# Recognition of a DUF4258 domain protein by a nanobody

The target, a DUF4258 domain-containing protein from Actinoalloteichus: MSVTEVVEQLRQAHALLTVAREATIVAEAAISEGREIFDHATTGSVWPQVPEIRRLGQEAGDDVRLAHNAMIQAQQIIDDYCHTIAGHSAAGPETTPGTTTGPTARPAETAPSSTVDMTSKESDATDHRTHYAEWIGERERAGVVIRPKNVTRMTRMPNGRIVWIEEKNPDGGQDHILDDDRIDEFRRMGVPEEDIMDLVFTALDRGTVVGYSGKDRPVYEVVFKGERRRVAITVMWTGIIIGAHPISRKRKLRTRLHRS

The starting binder, a nanobody: QVQLVESGGGLVQAGGSLRLSCAASGRTSRIKAAGWFRQAPGKEREFVAVVEWSVGGTDYAHSVKGRFTISRDNAKNTVYLQMNSLKPEDTAVYYCAVESSIGLDDITTYWGQGTQVTVSS

Here is the predicted structure of the unmutated complex.
Amino acid sequence: MSVTEVVEQLRQAHALLTVAREATIVAEAAISEGREIFDHATTGSVWPQVPEIRRLGQEAGDDVRLAHNAMIQAQQIIDDYCHTIAGHSAAGPETTPGTTTGPTARPAETAPSSTVDMTSKESDATDHRTHYAEWIGERERAGVVIRPKNVTRMTRMPNGRIVWIEEKNPDGGQDHILDDDRIDEFRRMGVPEEDIMDLVFTALDRGTVVGYSGKDRPVYEVVFKGERRRVAITVMWTGIIIGAHPISRKRKLRTRLHRS
Amino acid sequence: QVQLVESGGGLVQAGGSLRLSCAASGRTSRIKAAGWFRQAPGKEREFVAVVEWSVGGTDYAHSVKGRFTISRDNAKNTVYLQMNSLKPEDTAVYYCAVESSIGLDDITTYWGQGTQVTVSS
Repeated sequence: MSVTEVVEQLRQAHALLTVAREATIVAEAAISEGREIFDHATTGSVWPQVPEIRRLGQEAGDDVRLAHNAMIQAQQIIDDYCHTIAGHSAAGPETTPGTTTGPTARPAETAPSSTVDMTSKESDATDHRTHYAEWIGERERAGVVIRPKNVTRMTRMPNGRIVWIEEKNPDGGQDHILDDDRIDEFRRMGVPEEDIMDLVFTALDRGTVVGYSGKDRPVYEVVFKGERRRVAITVMWTGIIIGAHPISRKRKLRTRLHRS
Repeated sequence: QVQLVESGGGLVQAGGSLRLSCAASGRTSRIKAAGWFRQAPGKEREFVAVVEWSVGGTDYAHSVKGRFTISRDNAKNTVYLQMNSLKPEDTAVYYCAVESSIGLDDITTYWGQGTQVTVSS
């Protein structure tokens, strides 16, 4: 089989993956809308299947997002391989910035916004962001994949571990923790939307692991705004935070990690 | 559920090399990362290396960086640890582990049974 024939077949596979990815976008939207309708219709219900149906809907949305991300990875692998054997990607016609004497790129219009508000949360924002560039550099030097433009919050835990959260991360993170279902869970437990990220990072900074939820998800307990709060927080081995949800103080928790 | 089977351990002289393998089976489509950990007698289990399953980013404990290389073969659901320039201090039971998604924001860890690596002087 010639290089040209291999690349042609890989272009076909890549195109089919694009069609499949588009289908997952439609499916995710439908699942999300269906979950909202179900939640609204069952507000205040004591029907014992309501929590199970909500869980299954969450899992369906998660599975579709995982499938979408797997197809992105497959397309990247195909592109890399095609580039290796033929010098171009399988994504379709190559768009090359030619040798143009065109106009210079416009500079970014991001003007630094200076806010001089003595009653604002200035001290929190300033302290948190002072170290981000340094911590991002430490993660990059360790070889960890981190997307600096997507980092919305970082900290160093007492044990020296750097943890951070990203928006637009395919494995979860800020967009998932702040989706409507999760915001509602926190609100029902007395944590308003604007406090969720502060609670998560406070728990990682000063909280104590008091047990485990699900298979191995650690549950942190911390005093937050005068209340003892429990939050399950999922941090991957690299330090990225991908999930959090509230835990009732009345829930019995497993106190040991599952071991094989 | 994911089952992990390690192989490739053994006895080797200082300065030598070994390659560990870990084959994953079961529900492997949700693996997000794979790693190696080790435990010497009388010590706590310690991190050695991790590889991100989809993008292939890696991280290493400082004590093994430059000597050990983690890699994976997603088609075979297998993770490898190439160990070069071995030292007696590398003597330990080596455990393969994976982080597997059980929901979008929910991860669990599966562990292998371990394989013994012994580095003689």

The site includes the target's loop residues M236, W237 and T238, neighboring strand residues T234 and I242, and a loop at G143–V145. Charged target residues such as R139, D171, R182 and R217 also meet the nanobody, which binds through its CDR loops and part of its framework. Numbering runs sequentially along each chain, not by an antibody scheme.

All structures and binding effects here are computed estimates, untested by experiment. Each round alters the parent, the best design up to that point.

## Round 1: E99→Q

With E99→Q in the binder's CDR3, predicted affinity rises. Glutamine, like glutamate, lies against target M236 and W237 and hydrogen-bonds to the W237 backbone, although another hydrogen bond to W237 disappears as the pose shifts. A neutral amide is probably easier to bury beside these nonpolar residues than a charge. This variant becomes the parent.

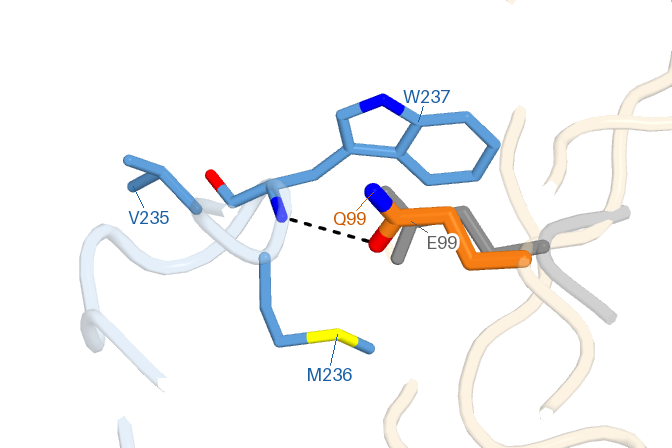
E99→Q beside target V235, M236 and W237, with the old side chain gray, the new one orange and target residues blue. Each close-up shows one of several predicted models, with close polar atoms joined by dashes; the discussion ignores those that don't recur across predictions.

## Round 2: Q99→R

Q99→R is expected to reduce affinity sharply. Arginine still touches target W237, but trades the hydrogen bond to its backbone for one to V235. The binder moves, and both its residue 99 and its I107 lose target M236. A long, charged side chain seems to fit poorly here, and glutamine stays.

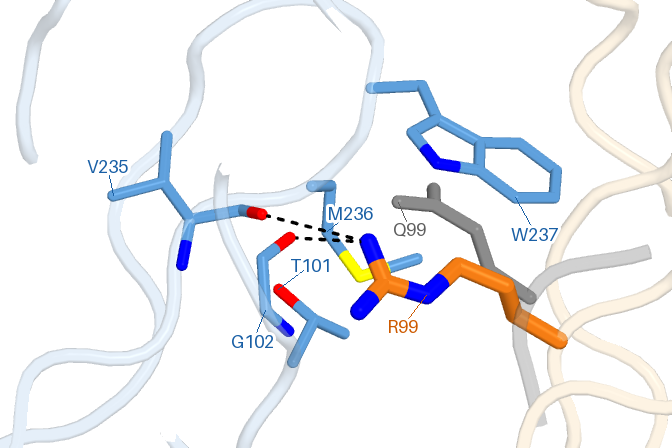
Q99→R with target V235, M236 and W237.

## Round 3: G35→E/I107→L

Computed binding goes down steeply with G35→E/I107→L, and no reliable pose emerges. In the parent, G35 of CDR1 grazes target W237, while I107 of CDR3 rests on target T234, M236 and I242. Glutamate may crowd the tryptophan, or leucine's different branching may spoil the packing; the effects cannot be separated. Neither change is kept.

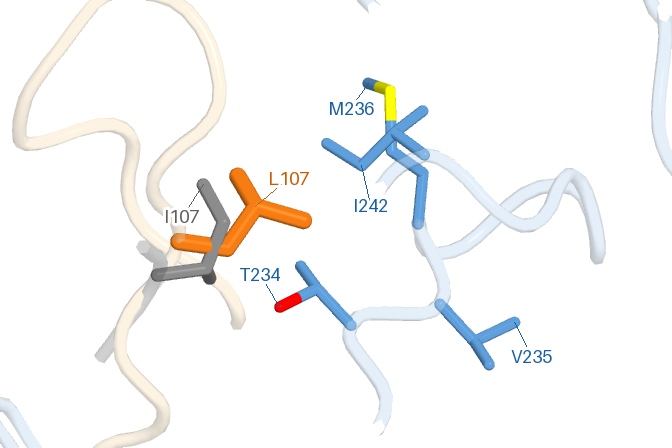
I107→L with target T234, V235, M236 and I242.

## Round 4: I107→K

For I107→K, predicted affinity falls a long way. Lysine leaves the target's T234/M236/I242 patch and lies against target K215, while binder D106 loses its salt bridge to target R217 in the shifted pose. The largely nonpolar patch apparently suits a branched hydrocarbon better than a charged chain. The parent retains isoleucine.

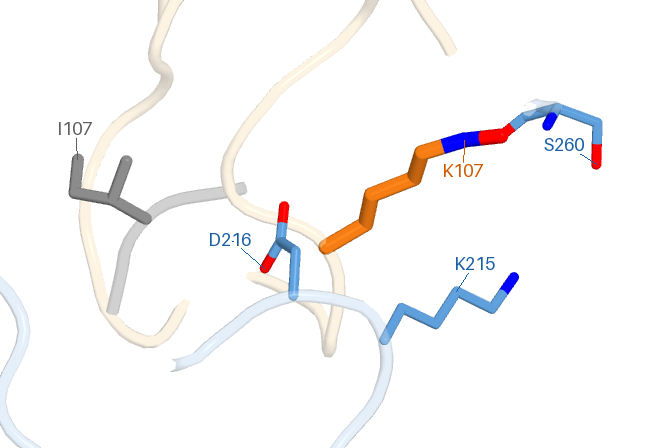
I107→K near target K215, D216 and S260, with the old binder overlaid on the new pose.

## Round 5: R30→H

R30→H in CDR1 leaves predicted affinity about level. A salt bridge to target D63 gives way to packing against target L66, and the pose adjusts. Either the two contacts are of similar worth or neither matters much. The parent stands.

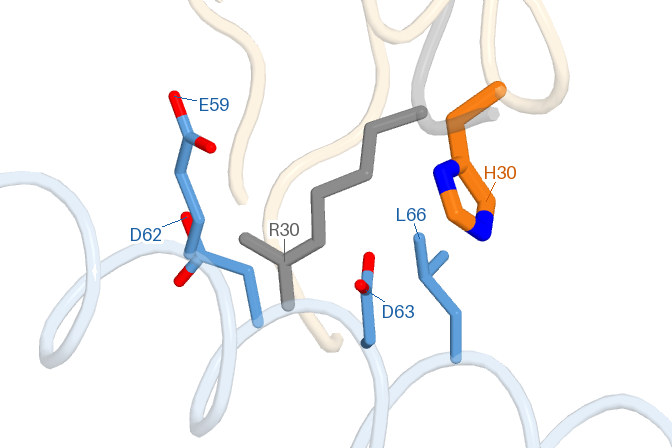
R30→H near target D62, D63 and L66.

## Round 6: L104→P/D105→E

The CDR3 pair L104→P/D105→E is expected to enhance affinity. Proline keeps leucine's contact with target H176 but gives up a backbone hydrogen bond to target D62. D105 only skims the target in this parent, whereas E105 packs against H176 and G243, forms a salt bridge with R182 and makes a backbone hydrogen bond with D171.

Glutamate's longer reach and proline's rigidity may both contribute, apparently outweighing the loss of binder D106's salt bridge to target R217 and binder T108's hydrogen bond to target D216. Both changes are carried forward.

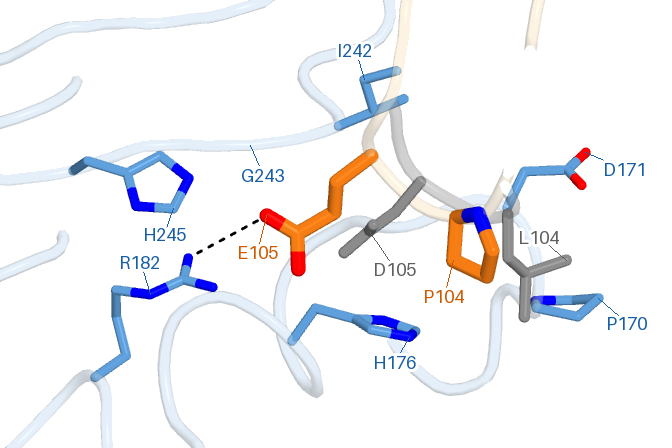
L104→P/D105→E with target D171, H176, R182 and G243, the old binder overlaid on the new pose.

## Round 7: G35→R

G35→R is expected to hurt badly, and the complex cannot be modeled with confidence. Glycine sits just within reach of target W237, so a large side chain plausibly takes space that the tryptophan needs. The same crowding could account for round 3. Glycine remains.

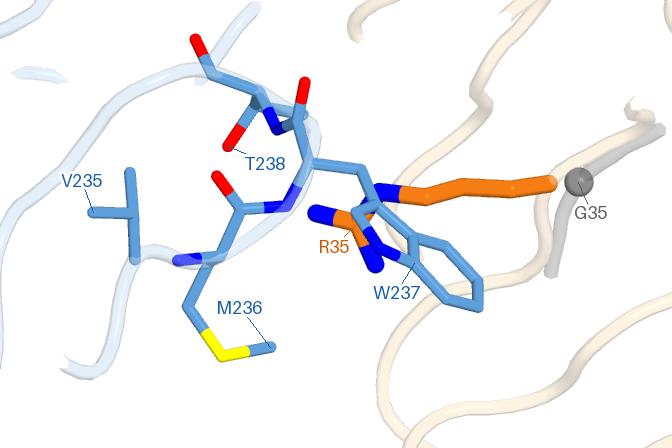
G35→R overlaid on the parent's pose, near target M236, W237 and T238.

## Round 8: E52→V

Predicted affinity falls markedly with E52→V in CDR2. Glutamate packs against target V144 and T238 and hydrogen-bonds to the V145 backbone. Valine, short and nonpolar, only brushes this surface, and binder V50, V55 and Q99 also lose contacts as the pose moves. The glutamate appears to anchor the loop, and it is retained.

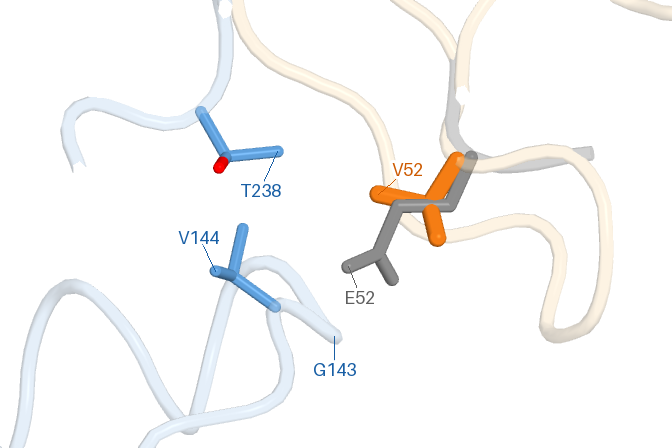
E52→V with target G143, V144 and T238, the old binder overlaid on the new pose.

## Round 9: G57→A

When CDR2 receives G57→A, computed binding goes down substantially. Alanine presses on target G143 and V144, which glycine only grazes, and binder R27 and K32 gain salt bridges elsewhere. However, binder E52 loses its hold on target V144 and V145, and binder V50 leaves target T238. Even a methyl group may be enough to displace the loop. The change is dropped.

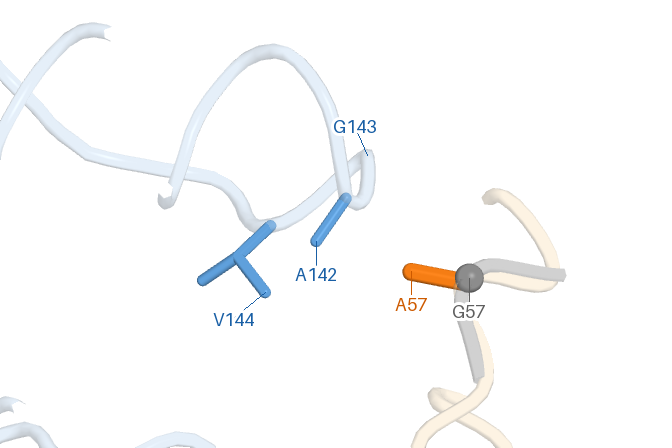
G57→A with target A142, G143 and V144, the old binder overlaid on the new pose.

## Round 10: E52→M

E52→M is expected to reduce affinity greatly. Methionine reaches target T238, but the V144 contact and the hydrogen bond to the V145 backbone are gone, and binder V50 and Q99 again lose contacts. Taken with valine, this suggests that the position needs glutamate's polar tip as well as its length. The parent is unchanged.

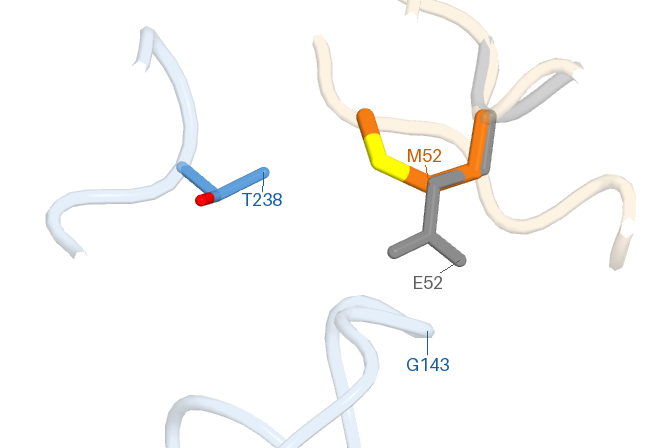
E52→M with target G143 and T238, the old binder overlaid on the new pose.

## Round 11: R27→L/T58→Q

Computed binding holds roughly steady with R27→L/T58→Q. In CDR1, R27 has only a glancing contact with target L66, and leucine makes no lasting one. In CDR2, residue 58 keeps its hydrogen bond to target A142, which joins two backbones and so should depend little on the side chain. Neither change is adopted.

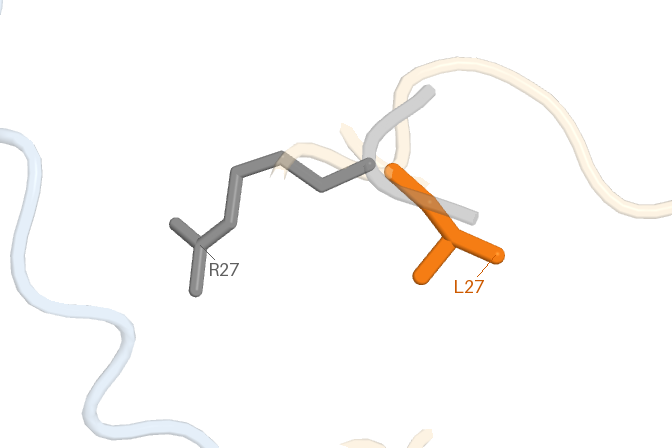
R27→L, with the old binder overlaid on the new pose and no target residue close enough to draw.

## Round 12: T109→Y

With T109→Y in CDR3, computed binding goes up. Tyrosine preserves threonine's packing against target W237 and extends to D216. The pose shifts, bringing binder R45, T108 and Y110 against target L257, K215 and S260, respectively, while binder I102 leaves target L66. The broader contact may help, or the gain may lie in the resettled pose. This design becomes the parent.

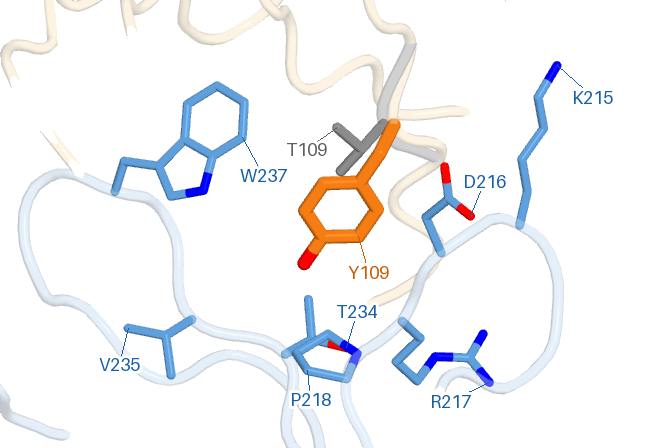
T109→Y with target K215, D216 and W237, the old binder overlaid on the new pose.

## Round 13: G57→S/I107→G

G57→S/I107→G is expected to hurt severely, leaving no dependable pose. Serine adds bulk beside the target's A142–V144 stretch, while glycine removes the side chain that covers target T234, M236 and I242. Rounds 4 and 9 suggest that either could be responsible. Both are discarded.

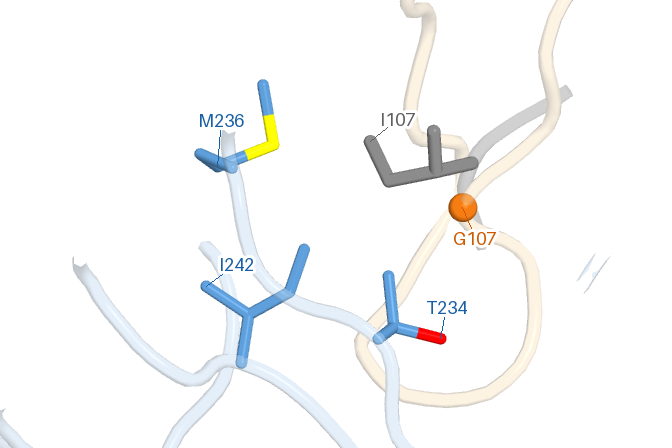
I107→G overlaid on the parent's pose, with target T234, M236 and I242.

## Round 14: E52→N/Q99→A

Under E52→N/Q99→A, predicted affinity falls far below the parent's, and the binder's placement is uncertain. Asparagine is polar but may be too short to reach the target's V145 backbone. Alanine cannot make glutamine's side-chain hydrogen bonds, now directed at the target's V235 and W237 backbone. Each change's share is unknown, and the parent stays.

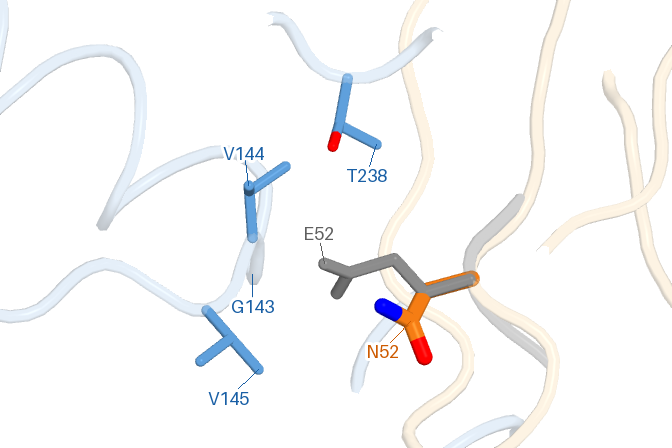
E52→N overlaid on the parent's pose, with target V144, V145 and T238.

## Round 15: Y109→N

Y109→N makes little difference to predicted affinity. Asparagine still meets target W237 but misses D216, and binder Y110 loses target S260. Those extra contacts and the aromatic ring therefore seem dispensable, leaving the gain in round 12 not fully explained. Tyrosine is kept.

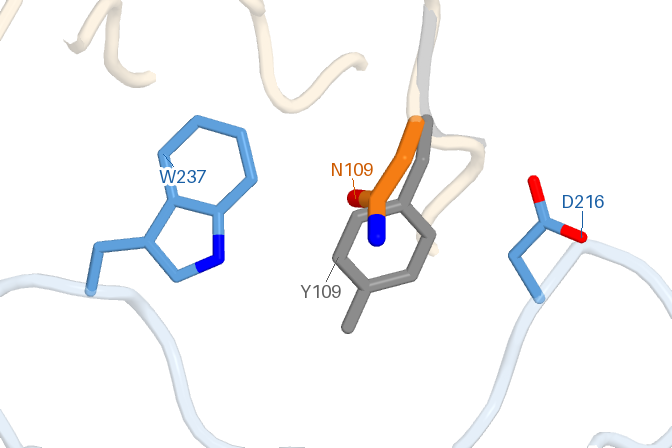
Y109→N with target D216 and W237, the old binder overlaid on the new pose.

## Round 16: G35→L/Y109→R

Computed binding goes down heavily with G35→L/Y109→R, and no trustworthy pose is found. Leucine brings bulk toward target W237, as the earlier replacements of G35 do. Arginine substitutes a positive charge for the ring lying against target D216 and W237. Crowding at position 35 could suffice, so arginine's own effect is unresolved. The pair is not carried forward.

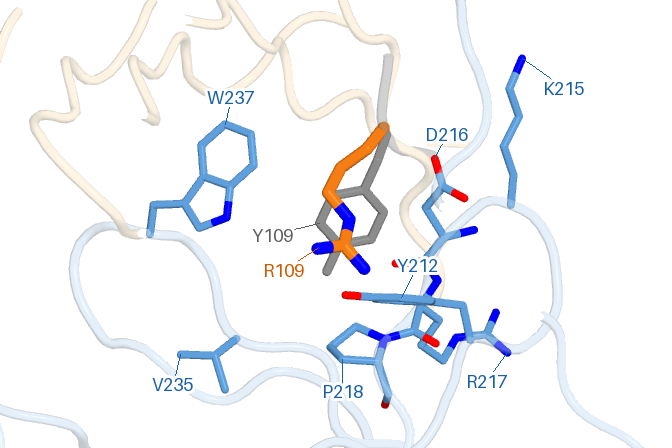
Y109→R overlaid on the parent's pose, near target K215, D216, R217 and W237.

## The final design

The best design comes from round 12 and carries E99→Q/L104→P/D105→E/T109→Y, all in CDR3. Its predicted affinity is far above the starting binder's, and its interface is modeled with confidence.

Final sequence: QVQLVESGGGLVQAGGSLRLSCAASGRTSRIKAAGWFRQAPGKEREFVAVVEWSVGGTDYAHSVKGRFTISRDNAKNTVYLQMNSLKPEDTAVYYCAVQSSIGPEDITYYWGQGTQVTVSS

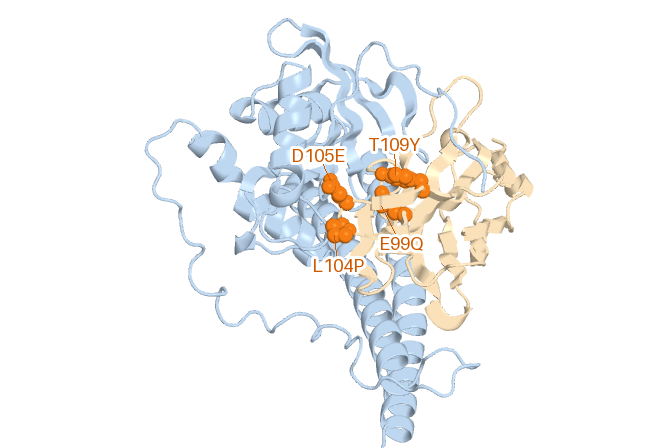
The final complex, with the target pale blue, the binder pale orange and side chains that differ from the start as orange spheres.

## What the target asks of a binder

The predictions favor a close enclosure of target W237, formed by binder F37, V50, A97, Q99 and Y109. Neutral glutamine at 99, bonded to the target backbone, is preferred to either glutamate or arginine. Position 109 accepts tyrosine or asparagine about equally, and isoleucine at 107 suits the target's T234/M236/I242 patch.

Around this center, the models favor binder E52 reaching the target's V145 backbone, and the P104/E105 pair meeting target H176, D171 and R182. Binder D59 adds salt bridges to target R139 and R161, although it is never varied. Binder positions 27, 30 and 58 appear more tolerant.

The predictions argue against large side chains at binder G35, even small ones at G57, nonpolar replacements for E52, and a positive charge at 99 or 107. New contacts elsewhere are not expected to compensate when a change dislodges these central interactions.